User: The target is a bacterial thioredoxin-like fold domain-containing protein.

Target sequence: MKIEVLGPGCKRCDQLYDNVKSAILGDEGATGIHLEKINDIHYFAKMGVFMTPGLIINGKTVSAGKVLSVEEIKAKIKENL

Starting antibody Fv, with heavy (HC) and light (LC) chains each numbered sequentially: VH: QVQLQESGPGLVAPSQSLSITCTVSGFSLTNYYLNWVRQPPGKGLEWLGMIFIDETIKYNSALKSRLSISKDNSKSQVFLKMNSLHTDDTARYYCARFNFYGFDYWGQGTTLTVSS VL: DIVLTQSPASLSASVGETVTITCRASGNDTDNVAWYQQKQGKSPQLLVYYIDDLEDGVPSRFSGSGSGTQYSLKINSLQPDDFGSYYCQHLDTNPITFGGGTKLEIK

This is the structural model for those sequences.
């Protein structure tokens, strides 16, 4: 599973990234998850992200313009298994 | 090197139509959303509408019946049309780039005067 | 529709003072508030986005804050170059709105 956090390096982008890290650590058996930060404006456009931060799971945009909670991220991960 | 430049008629009579062109350089209209904003003399900023990368458009609801926004990606141009002009439409008209969190570049604006 | 109410409408302050401009939103559910500066006869310039992130090149004496429906722009150690108008902006997909503006005059 590949998870990508899209943003320009803002405080909200960093908070979302930290929340994803916490969600992965709290989910036993999540050893196959690759997490990246992406700061590439052309990629934001390509992925249809209107507002940063964006959350991409396995190439699918699952959230934009929000800082999801750890629990919301865990739910998104389960929905995309 | 990012630039936006508005061009329009300057003076228009009431009941006529406005056409303004925003010409952009230093970036592609396929990567950014473009907005129109106006400012009447001595007054604040009023958002008019946004054209999305996919050419979907959102309009200010109070003005939507009179507005039309379009673009030509190959010419790097965004167009604003406004019908049934009133003297209250006298303003400086700006185009502005939306960069996924804010309007980071603005044109210098072009003044429209609606007068008999 | 989100209505943004800025206060004060105008403000006079001396060089070296600290000023705060407020922006109240008619509803909550967004953290997408930006602030713009407009100097006399010039186009607006982005200062702050996402409530409290500074645009590149903006002096650190500018800061944004807020949550829910209440947002503020603070200018520490006011400089002569800071006079002009300031606008908050709500960045939602429907609709985008600006506050009514605050004119800052330096005395």
């Amino acid at each position: 599973m590949k998870i990508e956090v899209l943003g320009p390096g803002c405080k909200r982008c960093d908070q979302l990234y930290d929340n994803v890290k916490s969600a992965i650590l709290g989910d036993e058996g999540a050893t196959g998850i690759h997490l990246e930060k992406i700061n590439d404006i052309h990629y934001f456009a390509k992925m249809g992200v209107f507002m940063t931060p964006g959350l991409i799971i396995n190439g699918k945009t699952v959230s934009a313009g929000k800082v999801l909670s750890v629990e919301e991220i865990k739910a998104k991960i389960k929905e995309n298994l | 090197q990012v630039q936006l430049q508005e061009s329009g008629p300057g003076l228009v009579a009431p009941s006529q139509s406005l056409s303004i062109t925003c010409t952009v350089s230093g970036f592609s209209l396929t990567n950014y959303y473009l907005n129109w904003v106006r400012q009447p003399p001595g007054k604040g900023l009023e958002w008019l509408g946004m054209i999305f990368i996919d050419e979907t458009i959102k309009y200010n609801s109070a003005l939507k019946s009179r507005l039309s926004i379009s673009k030509d990606n190959s010419k790097s141009q965004v167009f604003l049309k406004m019908n049934s002009l009133h003297t209250d439409d006298t303003a400086r008209y700006y185009c502005a780039r939306f960069n996924f969190y804010g309007f980071d570049y603005w044109g210098q604006g072009t003044t429209l005067t609606v007068s008999s | 529709d989100i209505v943004l109410t800025q206060s004060p409408a105008s403000l006079s302050a001396s060089v070296g003072e600290t000023v705060t401009i407020t922006c109240r939103a008619s509803g909550n559910d967004t953290d997408n508030v930006a602030w713009y500066q407009q100097k006399q006869g010039k186009s607006p310039q982005l200062l702050v986005y996402y409530i409290d992130d500074l645009e590149d090149g903006v002096p650190s004496r500018f800061s944004g804050s807020g949550s829910g429906t209440q947002y503020s722009l603070k200018i520490n150690s006011l400089q002569p170059d800071d006079f002009g108008s300031y606008y908050c902006q709500h960045l939602d997909t429907n609709p985008i709105t600006f506050g009514g503006g605050t004119k800052l005059e330096i005395k």

Advisor: Every structure and binding effect discussed here is predicted by computation, not measured.

User: What does HC Y33F/LC N28Y do?

Advisor: It is expected to hurt, so the starting design remains the reference. HC Tyr33 rests against target Phe50, while LC Asn28 has no stable contact. Phenylalanine keeps the ring but drops the hydroxyl, which may matter, although the variant cannot be placed reliably enough to tell.

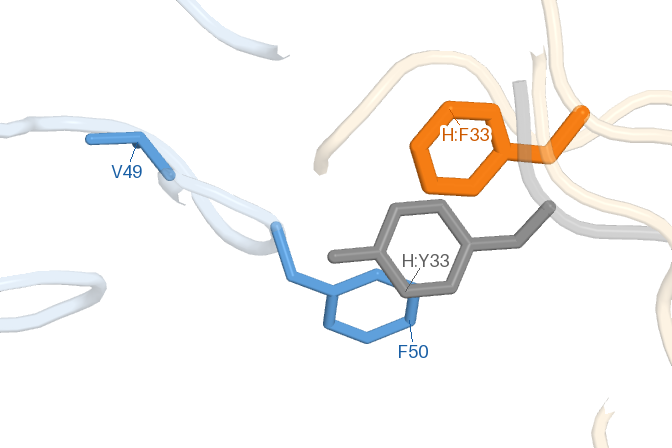
HC Y33F near target Val49 and Phe50, with the old side chain gray, the new one orange and target residues blue. Dashes in these pictures mark polar contacts in a single prediction; the text goes by what most predictions agree on, which may be fewer bonds.

User: And HC Y33F/F100D with LC V33F?

Advisor: The calculation strongly disfavors this variant. HC Phe100, in CDR-H3, nestles among target Ile41, Phe44, Ala45, Val49 and Phe50, and its backbone hydrogen-bonds to target Thr52. Burying a charged aspartate there is probably costly. However, the binding mode is uncertain, HC Tyr33 changes too, and LC Val33, which makes no stable contact, gains bulk.

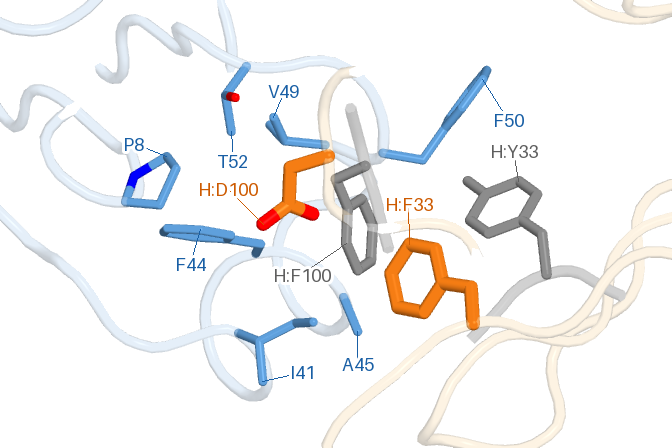
HC F100D and Y33F with target Pro8, Ile41, Phe44, Ala45, Val49, Phe50 and Thr52.

User: What about HC F100P with LC D52S/D53L?

Advisor: It is expected to hurt badly, and no dependable complex emerges. Proline has neither an aromatic ring nor a backbone NH to donate. The LC mutations also remove Asp52's salt bridge to target Lys11 and the Asp53 side chain that hydrogen-bonds to that lysine's backbone. Any of these losses could contribute.

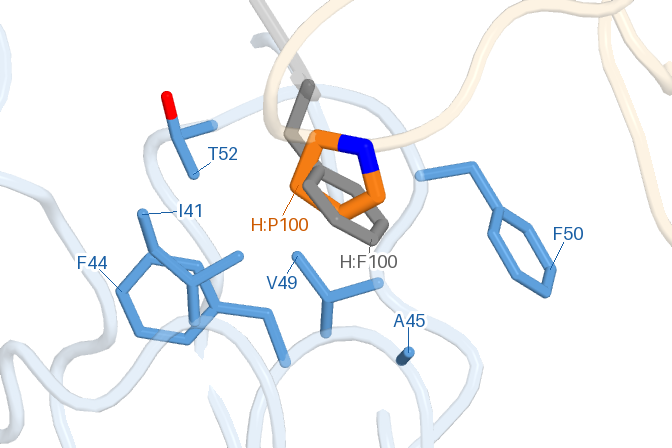
HC F100P amid target Ile41, Phe44, Ala45, Val49, Phe50 and Thr52.

User: How does LC T93G/N94G fare?

Advisor: The calculation is essentially indifferent, and the reference stays. Neither original CDR-L3 residue holds a stable contact, and LC Gly93 only grazes target Phe50. Some contacts elsewhere fade, including HC Asn31's hydrogen bond to target His42, but the removed side chains appear dispensable.

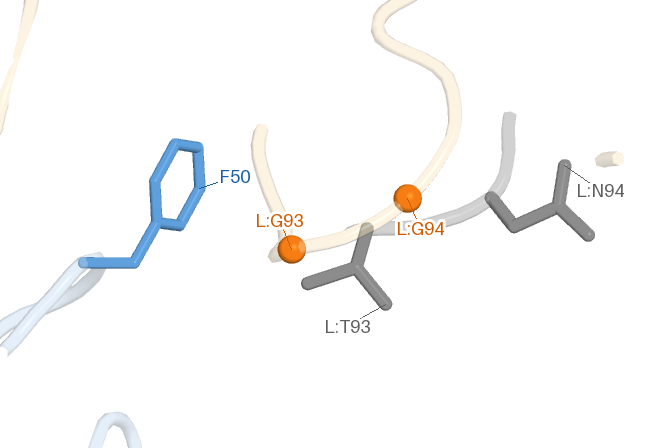
LC T93G and N94G near target Phe50.

User: Next, HC F100I/Y101P with LC D53T?

Advisor: This is heavily disfavored, with no trustworthy placement. Isoleucine keeps HC position 100 hydrophobic but lacks the flat ring. Proline removes the HC Tyr101 ring beside target Pro8 and may distort the loop, while LC Asp53 loses its charge near target Lys11. These effects cannot be separated.

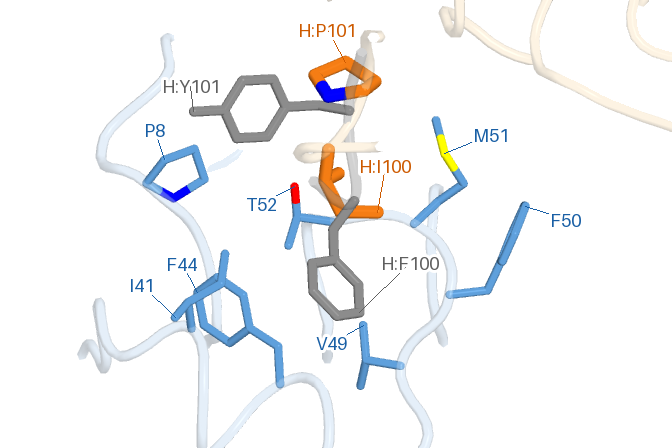
HC F100I and Y101P, overlaid on the reference pose, with target Pro8, Ile41, Phe44 and Val49 through Thr52.

User: What happens with HC N31H/F100W and LC L91Y?

Advisor: The combination is expected to hurt considerably. It replaces HC Asn31, which hydrogen-bonds to target His42, and enlarges both HC Phe100 and LC Leu91, which brushes target Met51. Crowding is plausible, though the geometry is unresolved. Whether charged, cyclic, branched or larger, each replacement for HC Phe100 has come in a strongly disfavored variant.

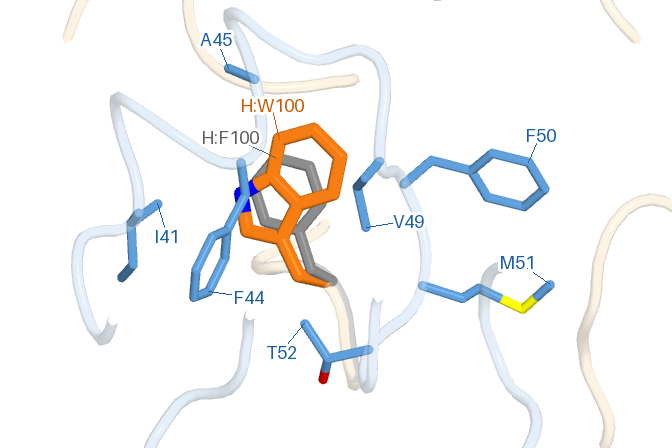
HC F100W among target Ile41, Phe44, Ala45 and Val49 through Thr52.

User: And HC Y33W with LC Y50Q/L91V?

Advisor: The calculation disfavors it. LC Tyr50 lies against target Cys10, Arg12 and Thr52 and hydrogen-bonds to the Thr52 backbone. Glutamine offers polarity without that broad ring. The residues beside target Phe50 and Met51 also change size, and with the pose uncertain, the cause stays open.

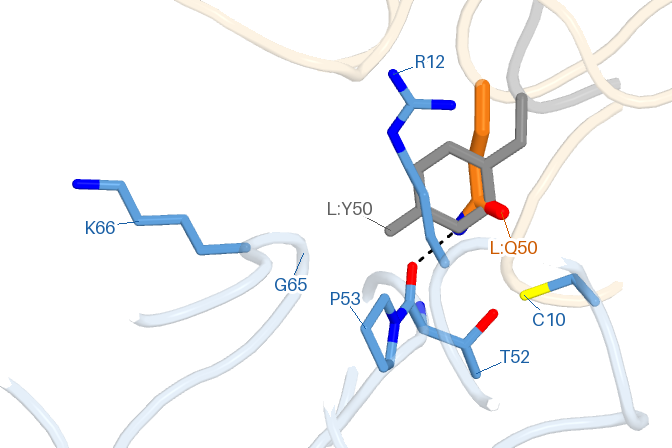
LC Y50Q with target Cys10, Arg12, Thr52, Pro53, Gly65 and Lys66.

User: What about HC I53V/K58H with LC T30N?

Advisor: This is expected to help and becomes the reference. HC Ile53 touched target Ala45, whereas the smaller valine sits against Ile41 and His42 on the same helix. LC Asn30 reaches target Lys66, which threonine did not, and HC His58 has no stable partner. New hydrogen bonds link HC Tyr33 to the target's Val49 backbone and LC Asn32 to its Gly65 backbone. The fit may be closer, but no single mutation can take the credit.

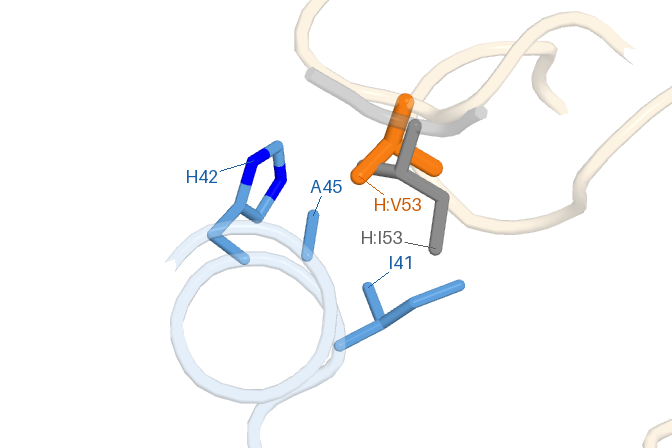
HC I53V by target Ile41, His42 and Ala45, with the earlier binder overlaid on the variant's pose.

User: How about HC V53P/LC N30S?

Advisor: No real change is expected, so the reference stands. HC Pro53 keeps contact with target Ile41 but not His42, LC Ser30 loses target Lys66, and LC Tyr50's hydrogen bond to target Thr52 disappears. The contacts do not explain why these losses are tolerated.

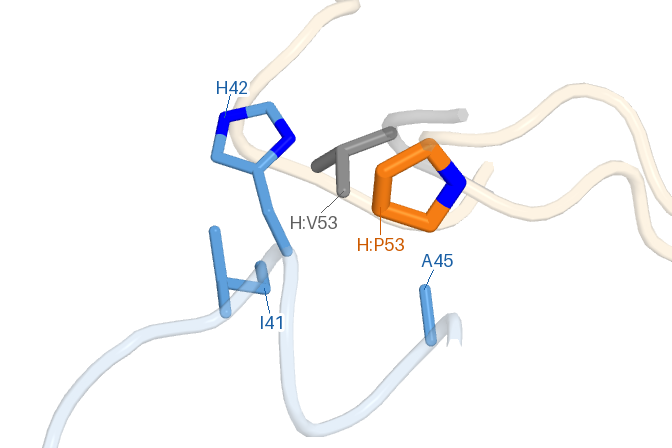
HC V53P beside target Ile41, His42 and Ala45.

User: What does HC N31Y with LC Y50V/L91M do?

Advisor: It is disfavored by the calculation. HC Tyr31 gains contact with target His42, and LC Met91 meets target Met51 as leucine did. LC Val50 still touches target Arg12, but its side chain cannot hydrogen-bond to the Thr52 backbone. Losing tyrosine's combination of ring and hydroxyl is one plausible cost.

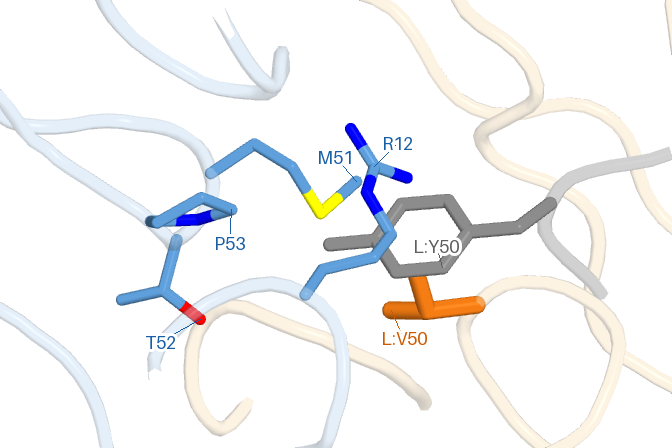
LC Y50V with target Arg12, Met51, Thr52 and Pro53.

User: And HC Y101F alone?

Advisor: The calculation favors it, making this the new reference. Both rings lie against target Cys10, so the contacts do not account for the gain. Since only a hydroxyl is removed, the site may prefer a wholly nonpolar ring that is easier to shield from water.

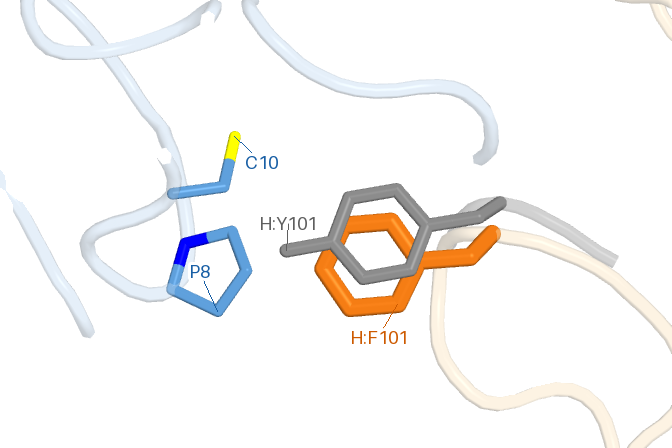
HC Y101F near target Pro8 and Cys10.

User: What about HC F52L/LC N30T?

Advisor: That pair is expected to hurt. HC Phe52 spans target Ala45, Gly48 and Phe50, and leucine misses Gly48. LC Thr30 gives up target Lys66, and HC Phe98 loses target Phe50. New salt bridges to target Lys11 and Arg12 apparently do not compensate. A flat ring may cover the exposed glycine backbone better than leucine can.

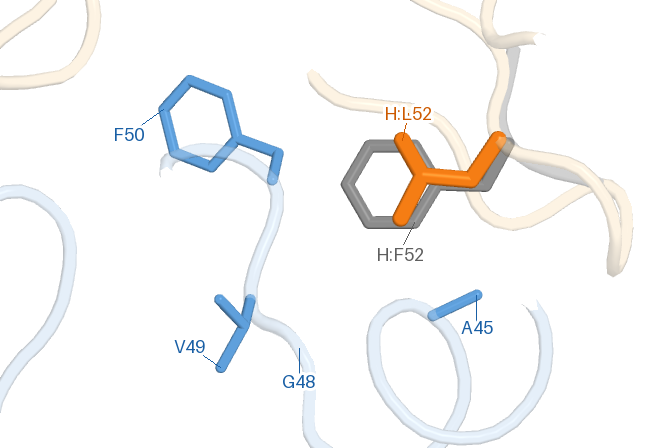
HC F52L with target Ala45, Gly48, Val49 and Phe50.

User: How does LC Y50R/D52E/L91I fare?

Advisor: It is strongly disfavored. The binder shifts, and LC Arg50 hydrogen-bonds to the target's Pro8 backbone instead of engaging Arg12 and Thr52. LC Glu52 finds no stable partner, and LC Ile91 leaves target Met51, merely skimming Phe50. Adding positive charge near target Lys11 and Arg12 may contribute to the displacement.

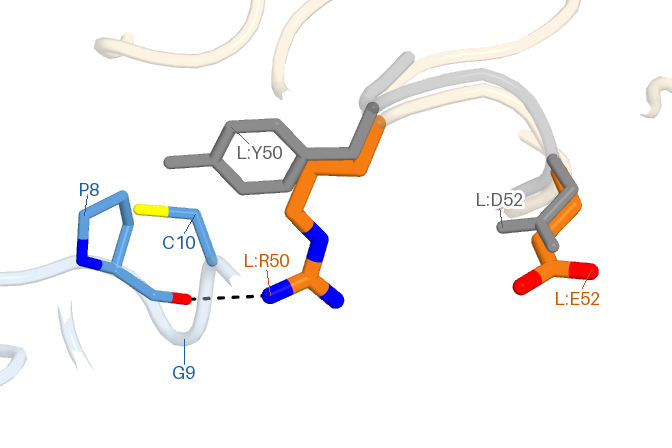
LC Y50R and D52E near target Pro8, Gly9 and Cys10, with the earlier binder overlaid on the variant's pose.

User: And HC V53L/LC Y50Q?

Advisor: The calculation goes against this variant. LC Gln50 preserves the hydrogen bond to the target's Thr52 backbone but loses Arg12, suggesting that this bond alone cannot replace tyrosine. HC Leu53 moves from target Ile41 and His42 to Ala45, where isoleucine sat, and HC Thr30 and Tyr33 lose hydrogen bonds to that helix. Either mutation could be responsible.

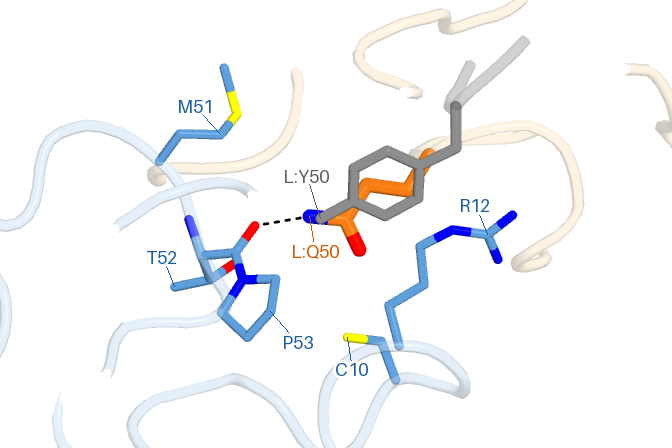
LC Y50Q with target Cys10, Arg12, Met51, Thr52 and Pro53.

User: What about HC F52Y alone?

Advisor: It is expected to hurt. Tyrosine retains target Ala45 but loses Gly48 and Phe50. Elsewhere, LC Asn30 loses target Lys66, while LC Leu91 gains target Phe50. The added hydroxyl probably nudges the ring out of place. Like leucine, tyrosine misses Gly48, which suggests that phenylalanine's particular shape suits this spot.

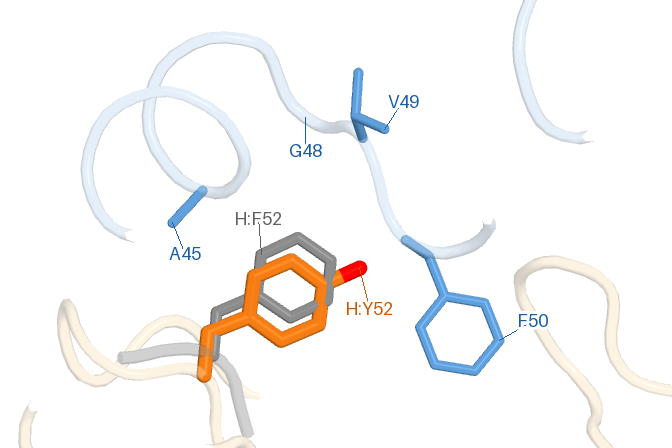
HC F52Y with target Ala45, Gly48, Val49 and Phe50.

User: What happens with HC D54N/F98L and LC N28Y?

Advisor: The calculation favors this set, and it becomes the reference. HC Asn54 keeps aspartate's contact with target Ala45 and adds a hydrogen bond to its backbone, plausibly because an amide can donate where a carboxylate cannot. HC Leu98 retains target Phe50 but releases Met51, and LC Tyr28 makes no stable contact. LC Asp53 also gains a salt bridge to target Arg12. Each mutation's share is unknown.

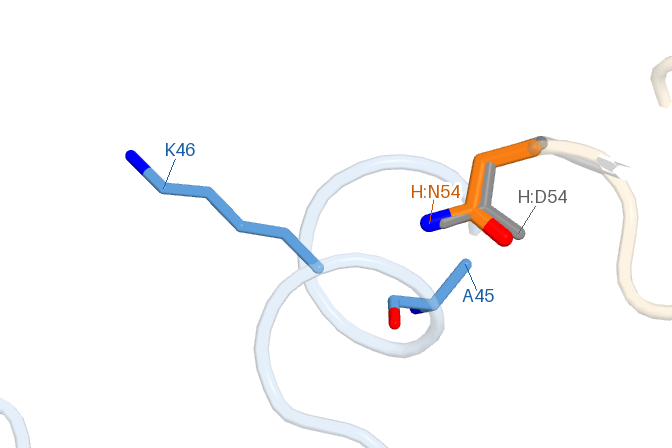
HC D54N beside target Ala45 and Lys46.

User: And LC N32V/P95T?

Advisor: This is expected to help, so it takes over as the reference. LC Asn32 touched target Met51, while valine contacts both Met51 and Gly65, and a nonpolar group plausibly suits the methionine better. LC Thr95 lightly brushes target Phe50, where proline had no stable contact. HC Phe100 now reaches target Met51 too. Either mutation may contribute.

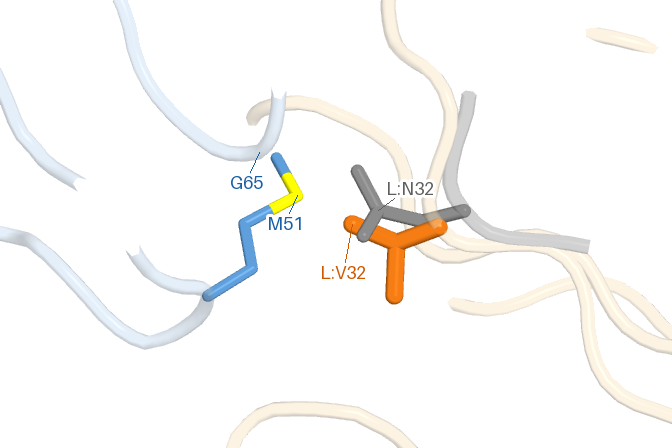
LC N32V with target Met51 and Gly65.

User: How about HC F101Y with LC V32N/L91M?

Advisor: It is expected to hurt substantially, leaving the reference unchanged. HC Tyr101 only skims target Cys10 and Thr52, LC Asn32 loses target Gly65, and HC Phe100 loses target Met51. LC Met91 keeps leucine's partners. Restoring polar groups at HC 101 and LC 32 is a likely cost, consistent with the earlier variants, though the methionine may also play a part.

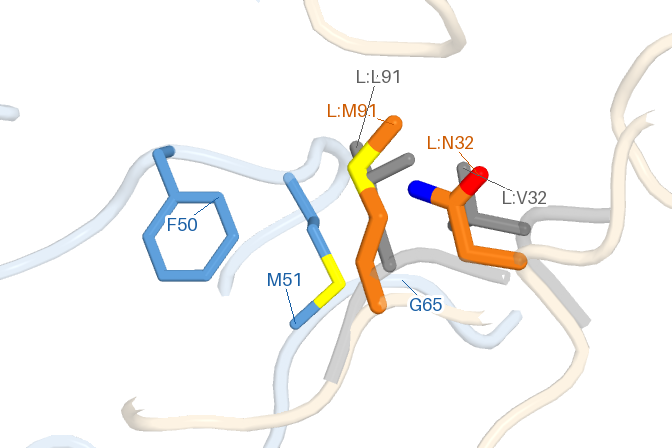
LC V32N and L91M with target Phe50, Met51 and Gly65.

User: Which design is best overall?

Advisor: The current reference, which the calculation strongly favors over the start and models with a confident interface. It carries HC I53V/D54N/K58H/F98L/Y101F and LC N28Y/T30N/N32V/P95T.

Its sequence is: VH: QVQLQESGPGLVAPSQSLSITCTVSGFSLTNYYLNWVRQPPGKGLEWLGMIFVNETIHYNSALKSRLSISKDNSKSQVFLKMNSLHTDDTARYYCARLNFFGFDYWGQGTTLTVSS VL: DIVLTQSPASLSASVGETVTITCRASGYDNDVVAWYQQKQGKSPQLLVYYIDDLEDGVPSRFSGSGSGTQYSLKINSLQPDDFGSYYCQHLDTNTITFGGGTKLEIK

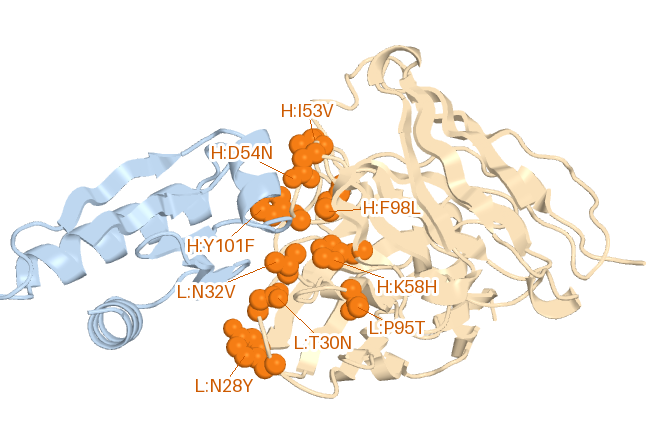
The whole final complex, with the target pale blue, the binder pale orange and side chains that differ from the start as orange spheres.

User: What does this target want from a binder?

Advisor: The predictions favor a close hydrophobic fit around target Phe50 and Met51 and the adjoining helix. HC Phe100 sits at the center, supported by HC Tyr33, Met50, Phe52 and Leu98 and LC Val32, Leu91 and Ile96. The clearest evidence, from single mutations, favors phenylalanine over tyrosine at HC 52 and 101.

Around that core, they favor a compact residue at HC 53 and hydrogen-bond donors to the target backbone, such as HC Tyr33 and Asn54. LC Tyr50 lies against target Arg12 and finally bonds to the Gly65 backbone, while acidic LC Asp52 and Asp53 complement the target's Lys11 and Arg12 patch.

The calculation disfavors variants that replace HC Tyr33, HC Phe100, LC Tyr50 or LC Leu91, or alter those aspartates, although these mutations always come with others. It suggests avoiding charge in the hydrophobic core and positive charge facing target Lys11 and Arg12.